The binder covers a surface made largely of loops, flanked by a helical stretch and the ends of strands, where methionines and other nonpolar side chains lie among glutamates and asparagines. This surface belongs to sodium/calcium exchanger regulatory protein 1-like 3 from Pleocyemata, and the binder is a nanobody of 118 residues.

Target sequence: MVQFNGTYKMEKNENLEALLEVMEVGMIMRKIALMTKPKVEVKVDDDDTWTIITHGLRRTVTWKFSLGEEKEFTSLDGNKFKASFTLEGDKLIRHNNGGNEAQLDFVREFTDYGIIQHITHRPTGTKCTRTFKRV

Starting nanobody: QVQLVESGGGLVQPGGSLRLSCAASGFTSSNNYRNWYRQVPGQGLEWVTSISYRGYTAYADSVKGRFTVSRDNPKSTVSLQMNSLKPEDTGVYYCMAGGFNFFGPQHWGQGTQVTVSS

The two are predicted to dock like this:
Amino acid sequence: MVQFNGTYKMEKNENLEALLEVMEVGMIMRKIALMTKPKVEVKVDDDDTWTIITHGLRRTVTWKFSLGEEKEFTSLDGNKFKASFTLEGDKLIRHNNGGNEAQLDFVREFTDYGIIQHITHRPTGTKCTRTFKRV
Amino acid sequence: QVQLVESGGGLVQPGGSLRLSCAASGFTSSNNYRNWYRQVPGQGLEWVTSISYRGYTAYADSVKGRFTVSRDNPKSTVSLQMNSLKPEDTGVYYCMAGGFNFFGPQHWGQGTQVTVSS
């Protein structure tokens, strides 16, 4: 059984630059994103409340939610978005309700090694994976 | 600085059509996306659609097949063609500019009223 609770450190990105390019992120910001290695803390409480804390370069964001609950969140880049989350086995699926992220599918797959974040840009089919190591 | 001005709202019968426009100035690469949101009476903001500079689109399920977003990059305008309008489409429609970046803010227009009523 996979443990969700833990601390995870960004280890590698696969195809992130291509994803950022189709999302029209500027070249300077693409370079910053490629160099950034956030730390993520995940806690699931006894009542199945999720807390995900992401420590970025200049900002820490905290997402707290129950599965299926639509809430407003702040992303690491400071933008607000609405989403709900569902869990399918070991995969935490983010269901965006609008914004620029509405063109993306986000899945966090929990493994013994850590987290594999799968991101797909739906209009182009561009896929990116971001691997976080359990520490 | 980005400035956004919406126009084209009005009163229309159910089943009718309207075309909204959003004129923009002050573009940067980090603010190339355009979104339409609407404020439905008694509810919060609801995302309607987005379009990238290159023309990649996404739509809320409630408007797919009825609404079409497009842009005219030389004129710095984004349009929303709204067909088969329903009373639940009533609201104030806002144009928003933003992008993925670590530091970029969202920019919002003032809104334009759309009313779908018999």
């Amino acid at each position: 059984m996979v443990q969700f609770n833990g601390t995870y450190k960004m280890e590698k990105n696969e195809n992130l630059e291509a994803l950022l390019e189709v999302m029209e992120v500027g070249m300077i910001m693409r370079k910053i994103a490629l160099m950034t290695k956030p730390k993520v803390e995940v806690k699931v409480d006894d009542d199945d409340t999720w807390t995900i804390i992401t420590h970025g370069l200049r900002r820490t964001v905290t997402w707290k939610f129950s599965l299926g609950e639509e809430k407003e969140f702040t992303s690491l880049d400071g933008n607000k978005f609405k989403a709900s989350f569902t869990l399918e086995g070991d995969k935490l699926i983010r269901h965006n309700n609008g914004g620029n992220e509405a063109q993306l599918d986000f899945v966090r797959e929990f493994t013994d090694y850590g987290i594999i974040q799968h991101i797909t840009h739906r209009p182009t089919g561009t896929k990116c994976t971001r691997t976080f190591k359990r520490v | 600085q980005v400035q956004l001005v919406e126009s084209g709202g009005g009163l229309v019968q159910p089943g009718g059509s309207l075309r909204l426009s959003c004129a923009a100035s002050g573009f940067t690469s980090s603010n190339n996306y355009r979104n339409w949101y609407r404020q439905v009476p008694g509810q919060g903001l609801e995302w309607v659609t987005s379009i990238s500079y290159r023309g990649y689109t996404a739509y809320a399920d409630s408007v797919k097949g009825r609404f079409t977003v497009s842009r005219d990059n030389p004129k710095s305008t984004v349009s929303l063609q709204m067909n088969s309008l329903k009373p639940e489409d009533t609201g104030v429609y806002y144009c928003m500019a933003g992008g993925f970046n670590f530091f970029g803010p969202q920019h919002w227009g003032q809104g334009t009223q759309v009313t779908v009523s018999s």

Residues are numbered sequentially along each chain, not by an antibody scheme. All structures and effects on binding are computed from a model's assessment of the interface, and none is measured. Each round mutates the incumbent, the best design so far.

Round 1 places Y33F on the binder, and predicted affinity increases relative to the starting design. In CDR1, Y33 packs on target M23, E24 and N100 and hydrogen-bonds to Q103. Phenylalanine loses that bond but rests against all these residues, which suggests that the ring matters more than the hydroxyl. Y33F is carried forward.

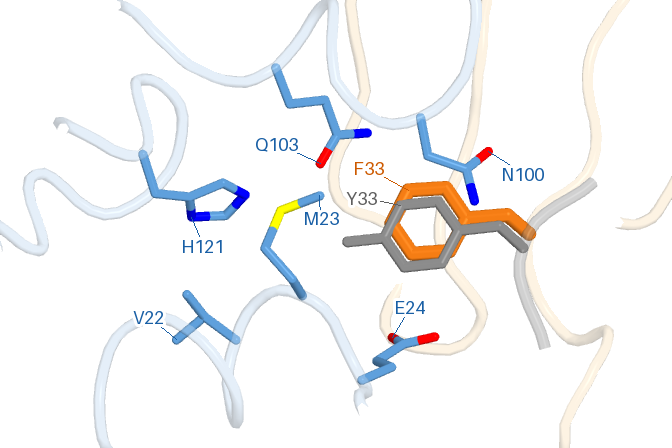
Y33F near target M23, E24, N100 and Q103, with the old side chain gray, the new one orange and target residues blue. The close-ups each come from a single predicted structure, whose polar contacts are dashed; only those that persist from model to model count as bonds in the text.

In round 2, the S52L variant, modelled with the target, is seemingly a much weaker binder. S52 in CDR2 hydrogen-bonds to target E24, whereas the variant has no reliable placement. Leucine removes the hydroxyl and adds nonpolar bulk beside a carboxylate, and either could be responsible.

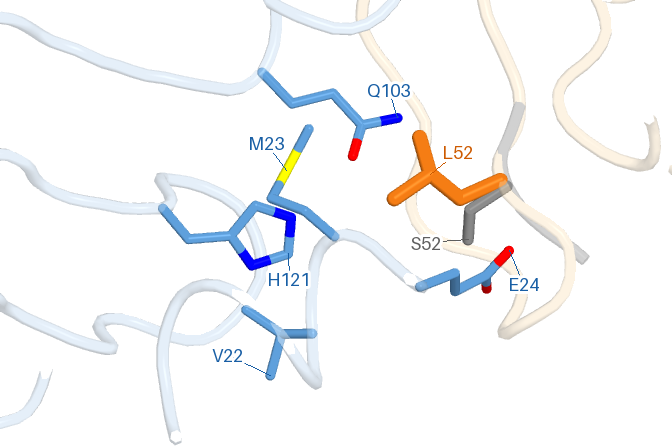
S52L, overlaid on the earlier pose, near target M23, E24 and Q103.

After G98S, F100W and P105R in round 3, predicted affinity is much higher. All are in CDR3. Binder G98 only grazes target N100, while serine hydrogen-bonds to it. Tryptophan keeps the phenylalanine's packing on target M23 and E101, also lies against V25, N79 and N100, and hydrogen-bonds to the M23 backbone, as an indole NH can. Binder position 105 makes no steady contact before or after.

Elsewhere, binder R54 engages target E21 and W47 gains N97, while F33 leaves M23 and E24, and N35 loses its bond to N100. The new hydrogen bonds plausibly help, but credit cannot be assigned to one mutation. The triple mutant becomes the incumbent.

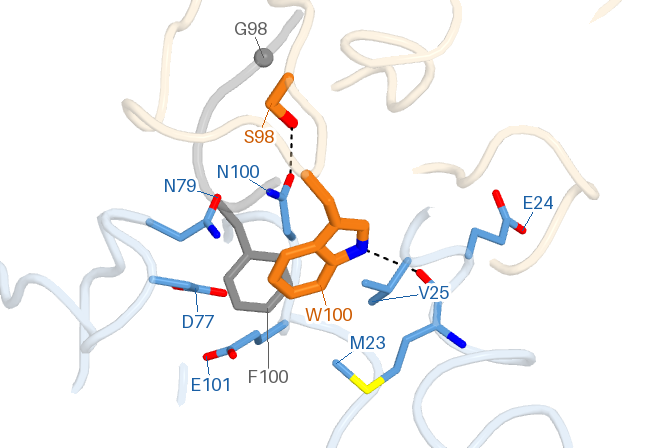
F100W and G98S, with the old binder overlaid on the new pose, near target M23, V25, N79, N100 and E101.

Relative to the incumbent, W100R in round 4 makes the predicted interaction much weaker. Arginine only brushes target M23, V25 and N100, and the bond to the M23 backbone disappears. Binder R54 also loses E21, although F33 regains M23. A flexible, charged chain appears to be a poor substitute for a broad ring on this partly nonpolar patch.

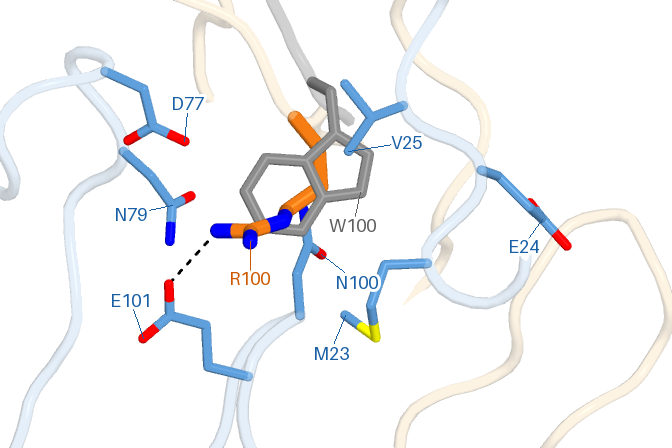
W100R near target M23, V25, N79, N100 and E101.

Round 5 combines F33N, R54G and W100G, which seem to hurt computed binding severely. The model cannot place the variant with confidence. The mutations remove the F33 ring from target N100, the CDR2 arginine that forms a salt bridge with E21, and the indole lying on M23 and V25. Their separate costs are unknown.

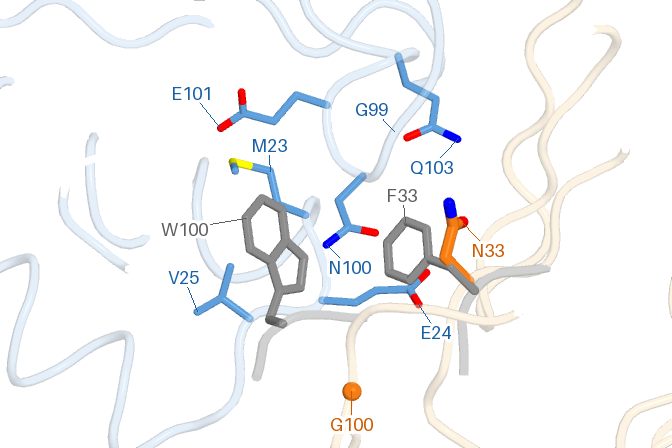
W100G and F33N, overlaid on the earlier pose, near target M23, E24, V25 and N100.

Round 6 introduces Y56R, S98V and G104N, and predicted affinity falls sharply. In the incumbent, Y56 of CDR2 packs on target H121, P123 and T124, S98 bonds to N100, and G104 of CDR3 skims G78 and N79. No dependable pose emerges. Losing the ring or the serine hydroxyl could explain this, but neither is isolated here.

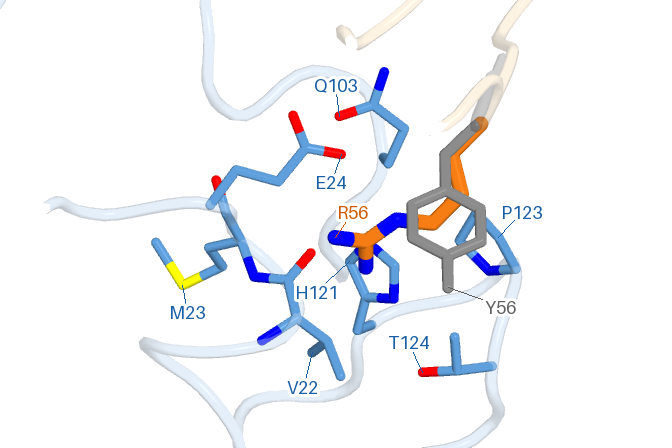
Y56R, overlaid on the earlier pose, near target Q103, H121, P123 and T124.

The F102L variant of round 7 is modelled as a weaker binder. F102 in CDR3 lightly touches target M29 and D77, and leucine just as lightly touches D77 and G78. The ring may reach the nonpolar helix around M29 better, though such faint contacts explain little.

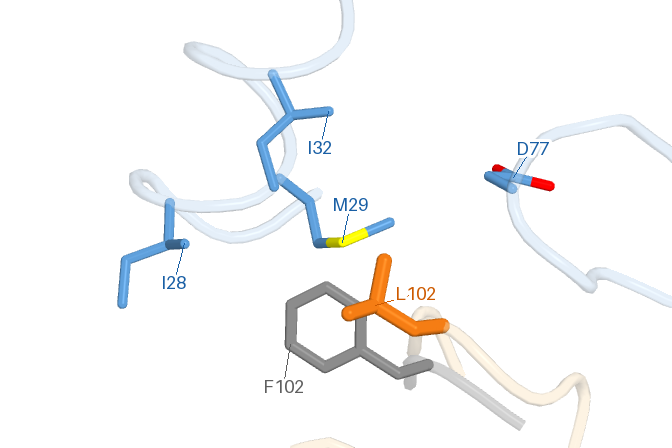
F102L near target I28, M29, I32 and D77.

After Y56K in round 8, the expected affinity is much lower. Y56 lies on target H121, P123 and T124 and bonds through its backbone to Q103, while the lysine variant finds no convincing pose. Lysine could offer the same backbone bond, so the likely loss is the flat ring, which suits histidine and proline neighbours.

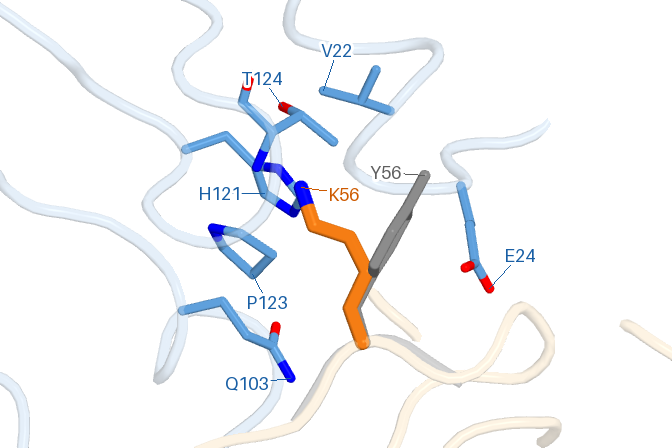
Y56K, overlaid on the earlier pose, near target Q103, H121, P123 and T124.

In round 9, S52K makes the modelled interaction far weaker than the incumbent's. Lysine might seem a natural partner for target E24, yet the serine's hydrogen bond gives way to an uncertain placement. Together with the leucine result, this suggests that the site needs a short hydroxyl-bearing side chain, and that opposite charge is no substitute.

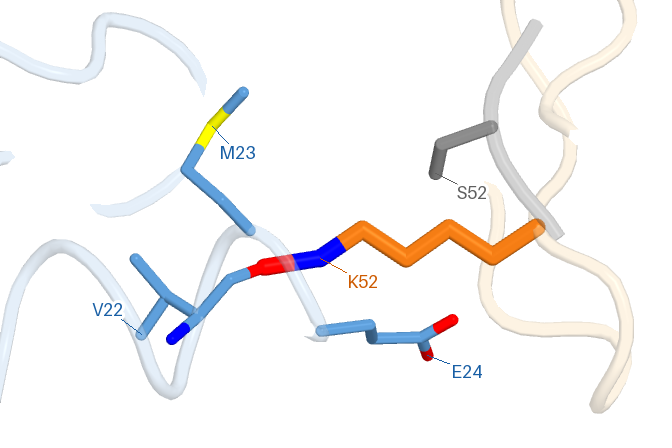
S52K near target V22, M23 and E24.

Round 10 brings F33Y, R54K and W100F, which together seem to matter little for predicted binding. Y33 adds packing on target M23 and E24 and a hydrogen bond to the M23 backbone. K54 holds E24 but loses E21. F100 stays on target M23, V25, N100 and E101, without the N79 contact or the indole's bond. The tyrosine may offset these losses by taking over the M23 backbone. The incumbent stays.

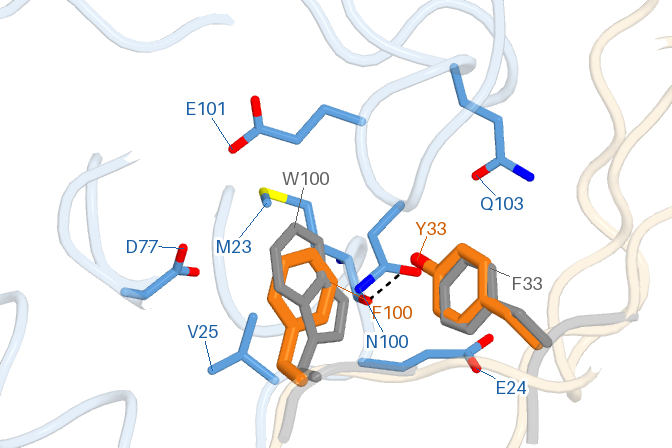
W100F and F33Y near target M23, E24, V25, N100 and E101.

Round 11 puts S52R, R54H and Y56Q into CDR2, and computed affinity drops steeply. The original side chains contact target E24, E21 and the H121 patch, respectively, and the variant cannot be docked reliably. The result agrees with the single mutations at positions 52 and 56, so it says little about histidine at 54.

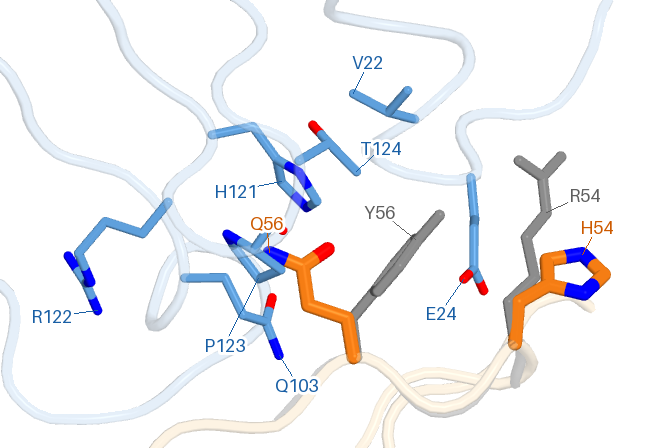
Y56Q and R54H, overlaid on the earlier pose, near target E24, H121, P123 and T124.

With Y56K, T57S and W100Y, the round 12 variant appears in the model to be a far weaker binder, and its pose is unresolved. Binder T57 only grazes target Q103 and P123, and tyrosine keeps a ring where W100 covers M23 and V25. Y56K alone is similarly damaging, so the other mutations cannot be judged.

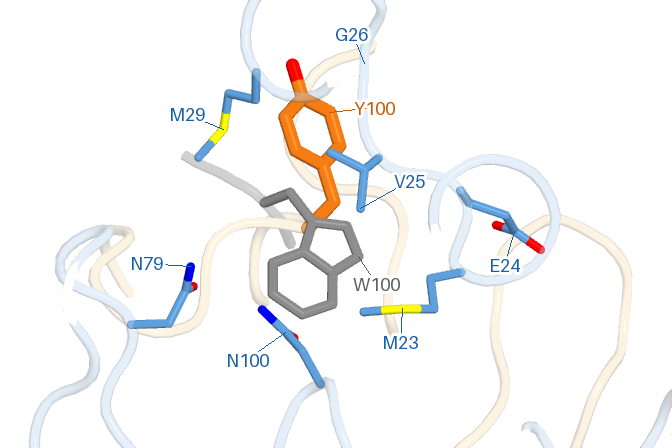
W100Y, overlaid on the earlier pose, near target M23, V25, N79 and N100.

After S52R, A58S and F102Q in round 13, predicted affinity is far lower, with no trustworthy pose. A long side chain again replaces the serine bonded to target E24, which may be enough to account for this. Polar groups also replace A58 of CDR2, which packs on target A102 and Q103, and the F102 ring near M29.

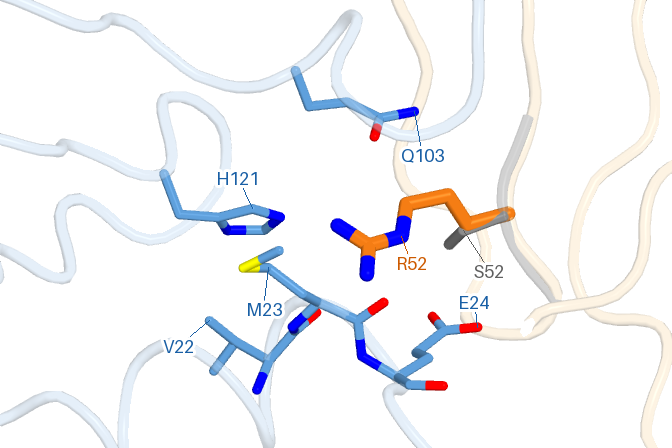
S52R, overlaid on the earlier pose, near target M23, E24 and Q103.

Relative to the incumbent, S52T, N101H and G104V in round 14 strengthen the predicted interaction. Threonine keeps the hydrogen bond to target E24 while adding only a methyl group. In CDR3, H101 grazes target M29 as the asparagine does, and V104 gives up the glycine's faint contact with G78 and N79. Binder F33 regains E24, and Y56 loses its backbone bond to Q103. These small shifts do not clearly explain the gain. All three mutations are carried forward.

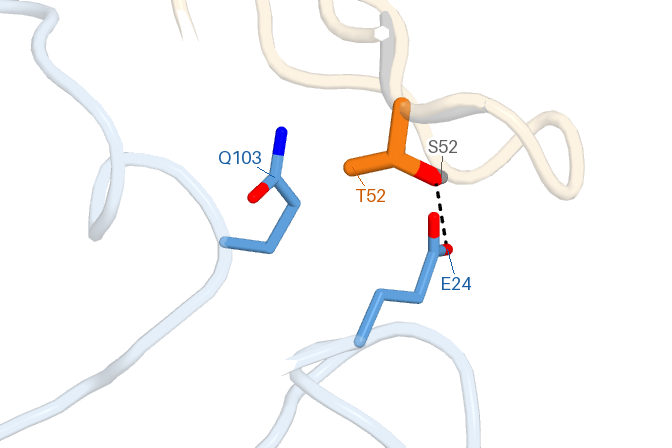
S52T near target E24 and Q103.

In round 15, F33L, T52S and R54G seem to hurt modelled binding greatly, leaving no credible pose. Serine at 52 bonds to target E24 in earlier incumbents. The likelier causes are therefore the loss of the F33 ring from E24 and N100, the loss of R54 from E21 and E24, or both.

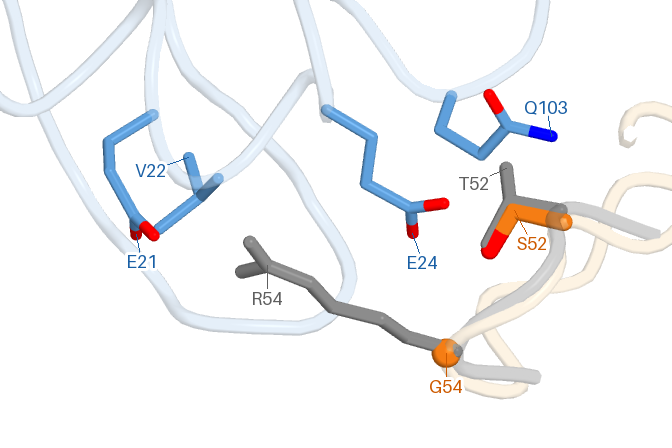
R54G and T52S, overlaid on the earlier pose, near target E21, V22 and E24.

Round 16 places G99R in the binder's CDR3, and predicted affinity decreases greatly. The backbone hydrogen bond to target N100 survives, but binder F102 loses its packing on I32. Glycine may permit a loop shape that arginine disturbs, although the contacts change too little to establish this.

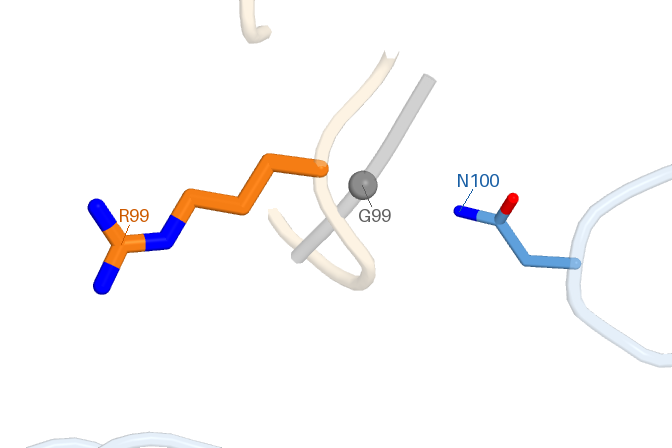
G99R near target N100.

The S98D variant of round 17 is computed to be a much weaker binder. The serine's hydrogen bond to target N100 is replaced by glancing contact with target G99 and N100. Aspartate cannot donate a hydrogen bond from its side chain and is costly to bury, so a small neutral hydroxyl probably suits this loop better.

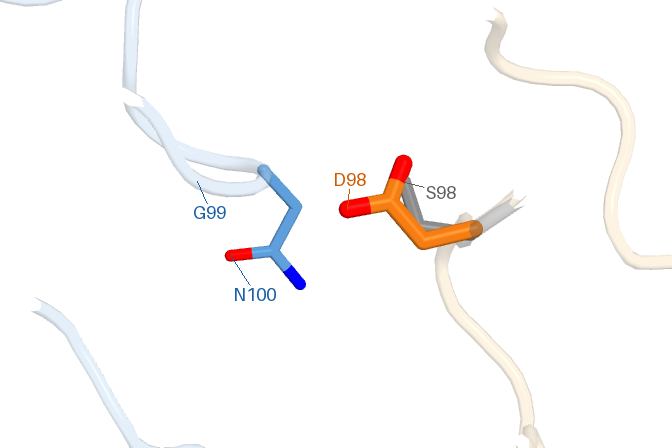
S98D near target G99 and N100.

After F33G, R54N and G99I in round 18, expected affinity is much lower and the placement is uncertain. The variant lacks the ring on target E24 and N100, the salt bridge to E21, and the glycine whose backbone bonds to N100. Any of these losses could contribute.

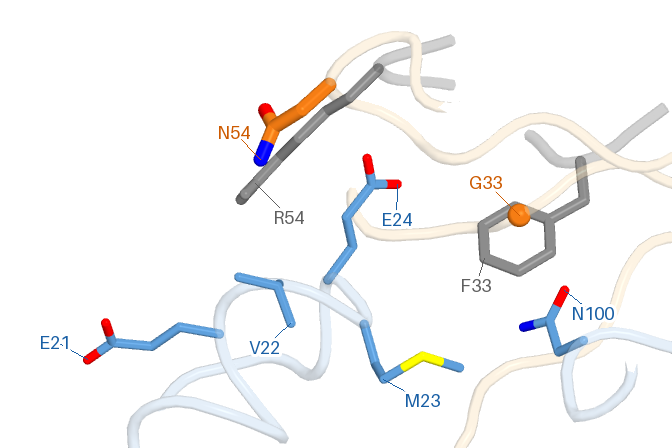
R54N and F33G, overlaid on the earlier pose, near target E21, E24 and N100.

The best design overall comes from round 14 and carries Y33F, S52T, G98S, F100W, N101H, G104V and P105R. Its interface is modelled with confidence, and its predicted binding is far better than that of the starting design.

Final nanobody: QVQLVESGGGLVQPGGSLRLSCAASGFTSSNNFRNWYRQVPGQGLEWVTSITYRGYTAYADSVKGRFTVSRDNPKSTVSLQMNSLKPEDTGVYYCMASGWHFFVRQHWGQGTQVTVSS

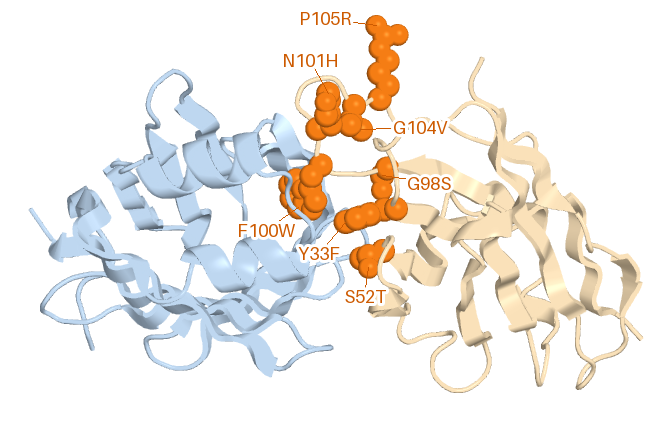
The final complex, with the target pale blue, the binder pale orange and side chains that differ from the start shown as orange spheres.

The predictions favor a binder that holds target E24 and N100 with hydrogen bonds and surrounds them with aromatic packing. E24 is best met by threonine or serine at binder position 52, supported by the backbone of 53 and 54. Target N100 is best met by serine at 98 and the backbone of a glycine at 99. Rings are favored at 33, against E24 and N100; at 56, against H121, P123 and T124; at 100, preferably tryptophan, over M23 and V25; and at 102, against I28, M29 and I32.

Arginine at binder position 54 adds a salt bridge to E21, though lysine is tolerated in one combination. Binder W47 and A58 cover the target loop from N97 to Q103, but neither is tested alone. The predictions argue against long side chains at 52, flexible charged residues at 56, 99 or 100, aspartate at 98, and leucine at 102. Despite the glutamates on this surface, every single mutation to lysine or arginine lowers predicted affinity.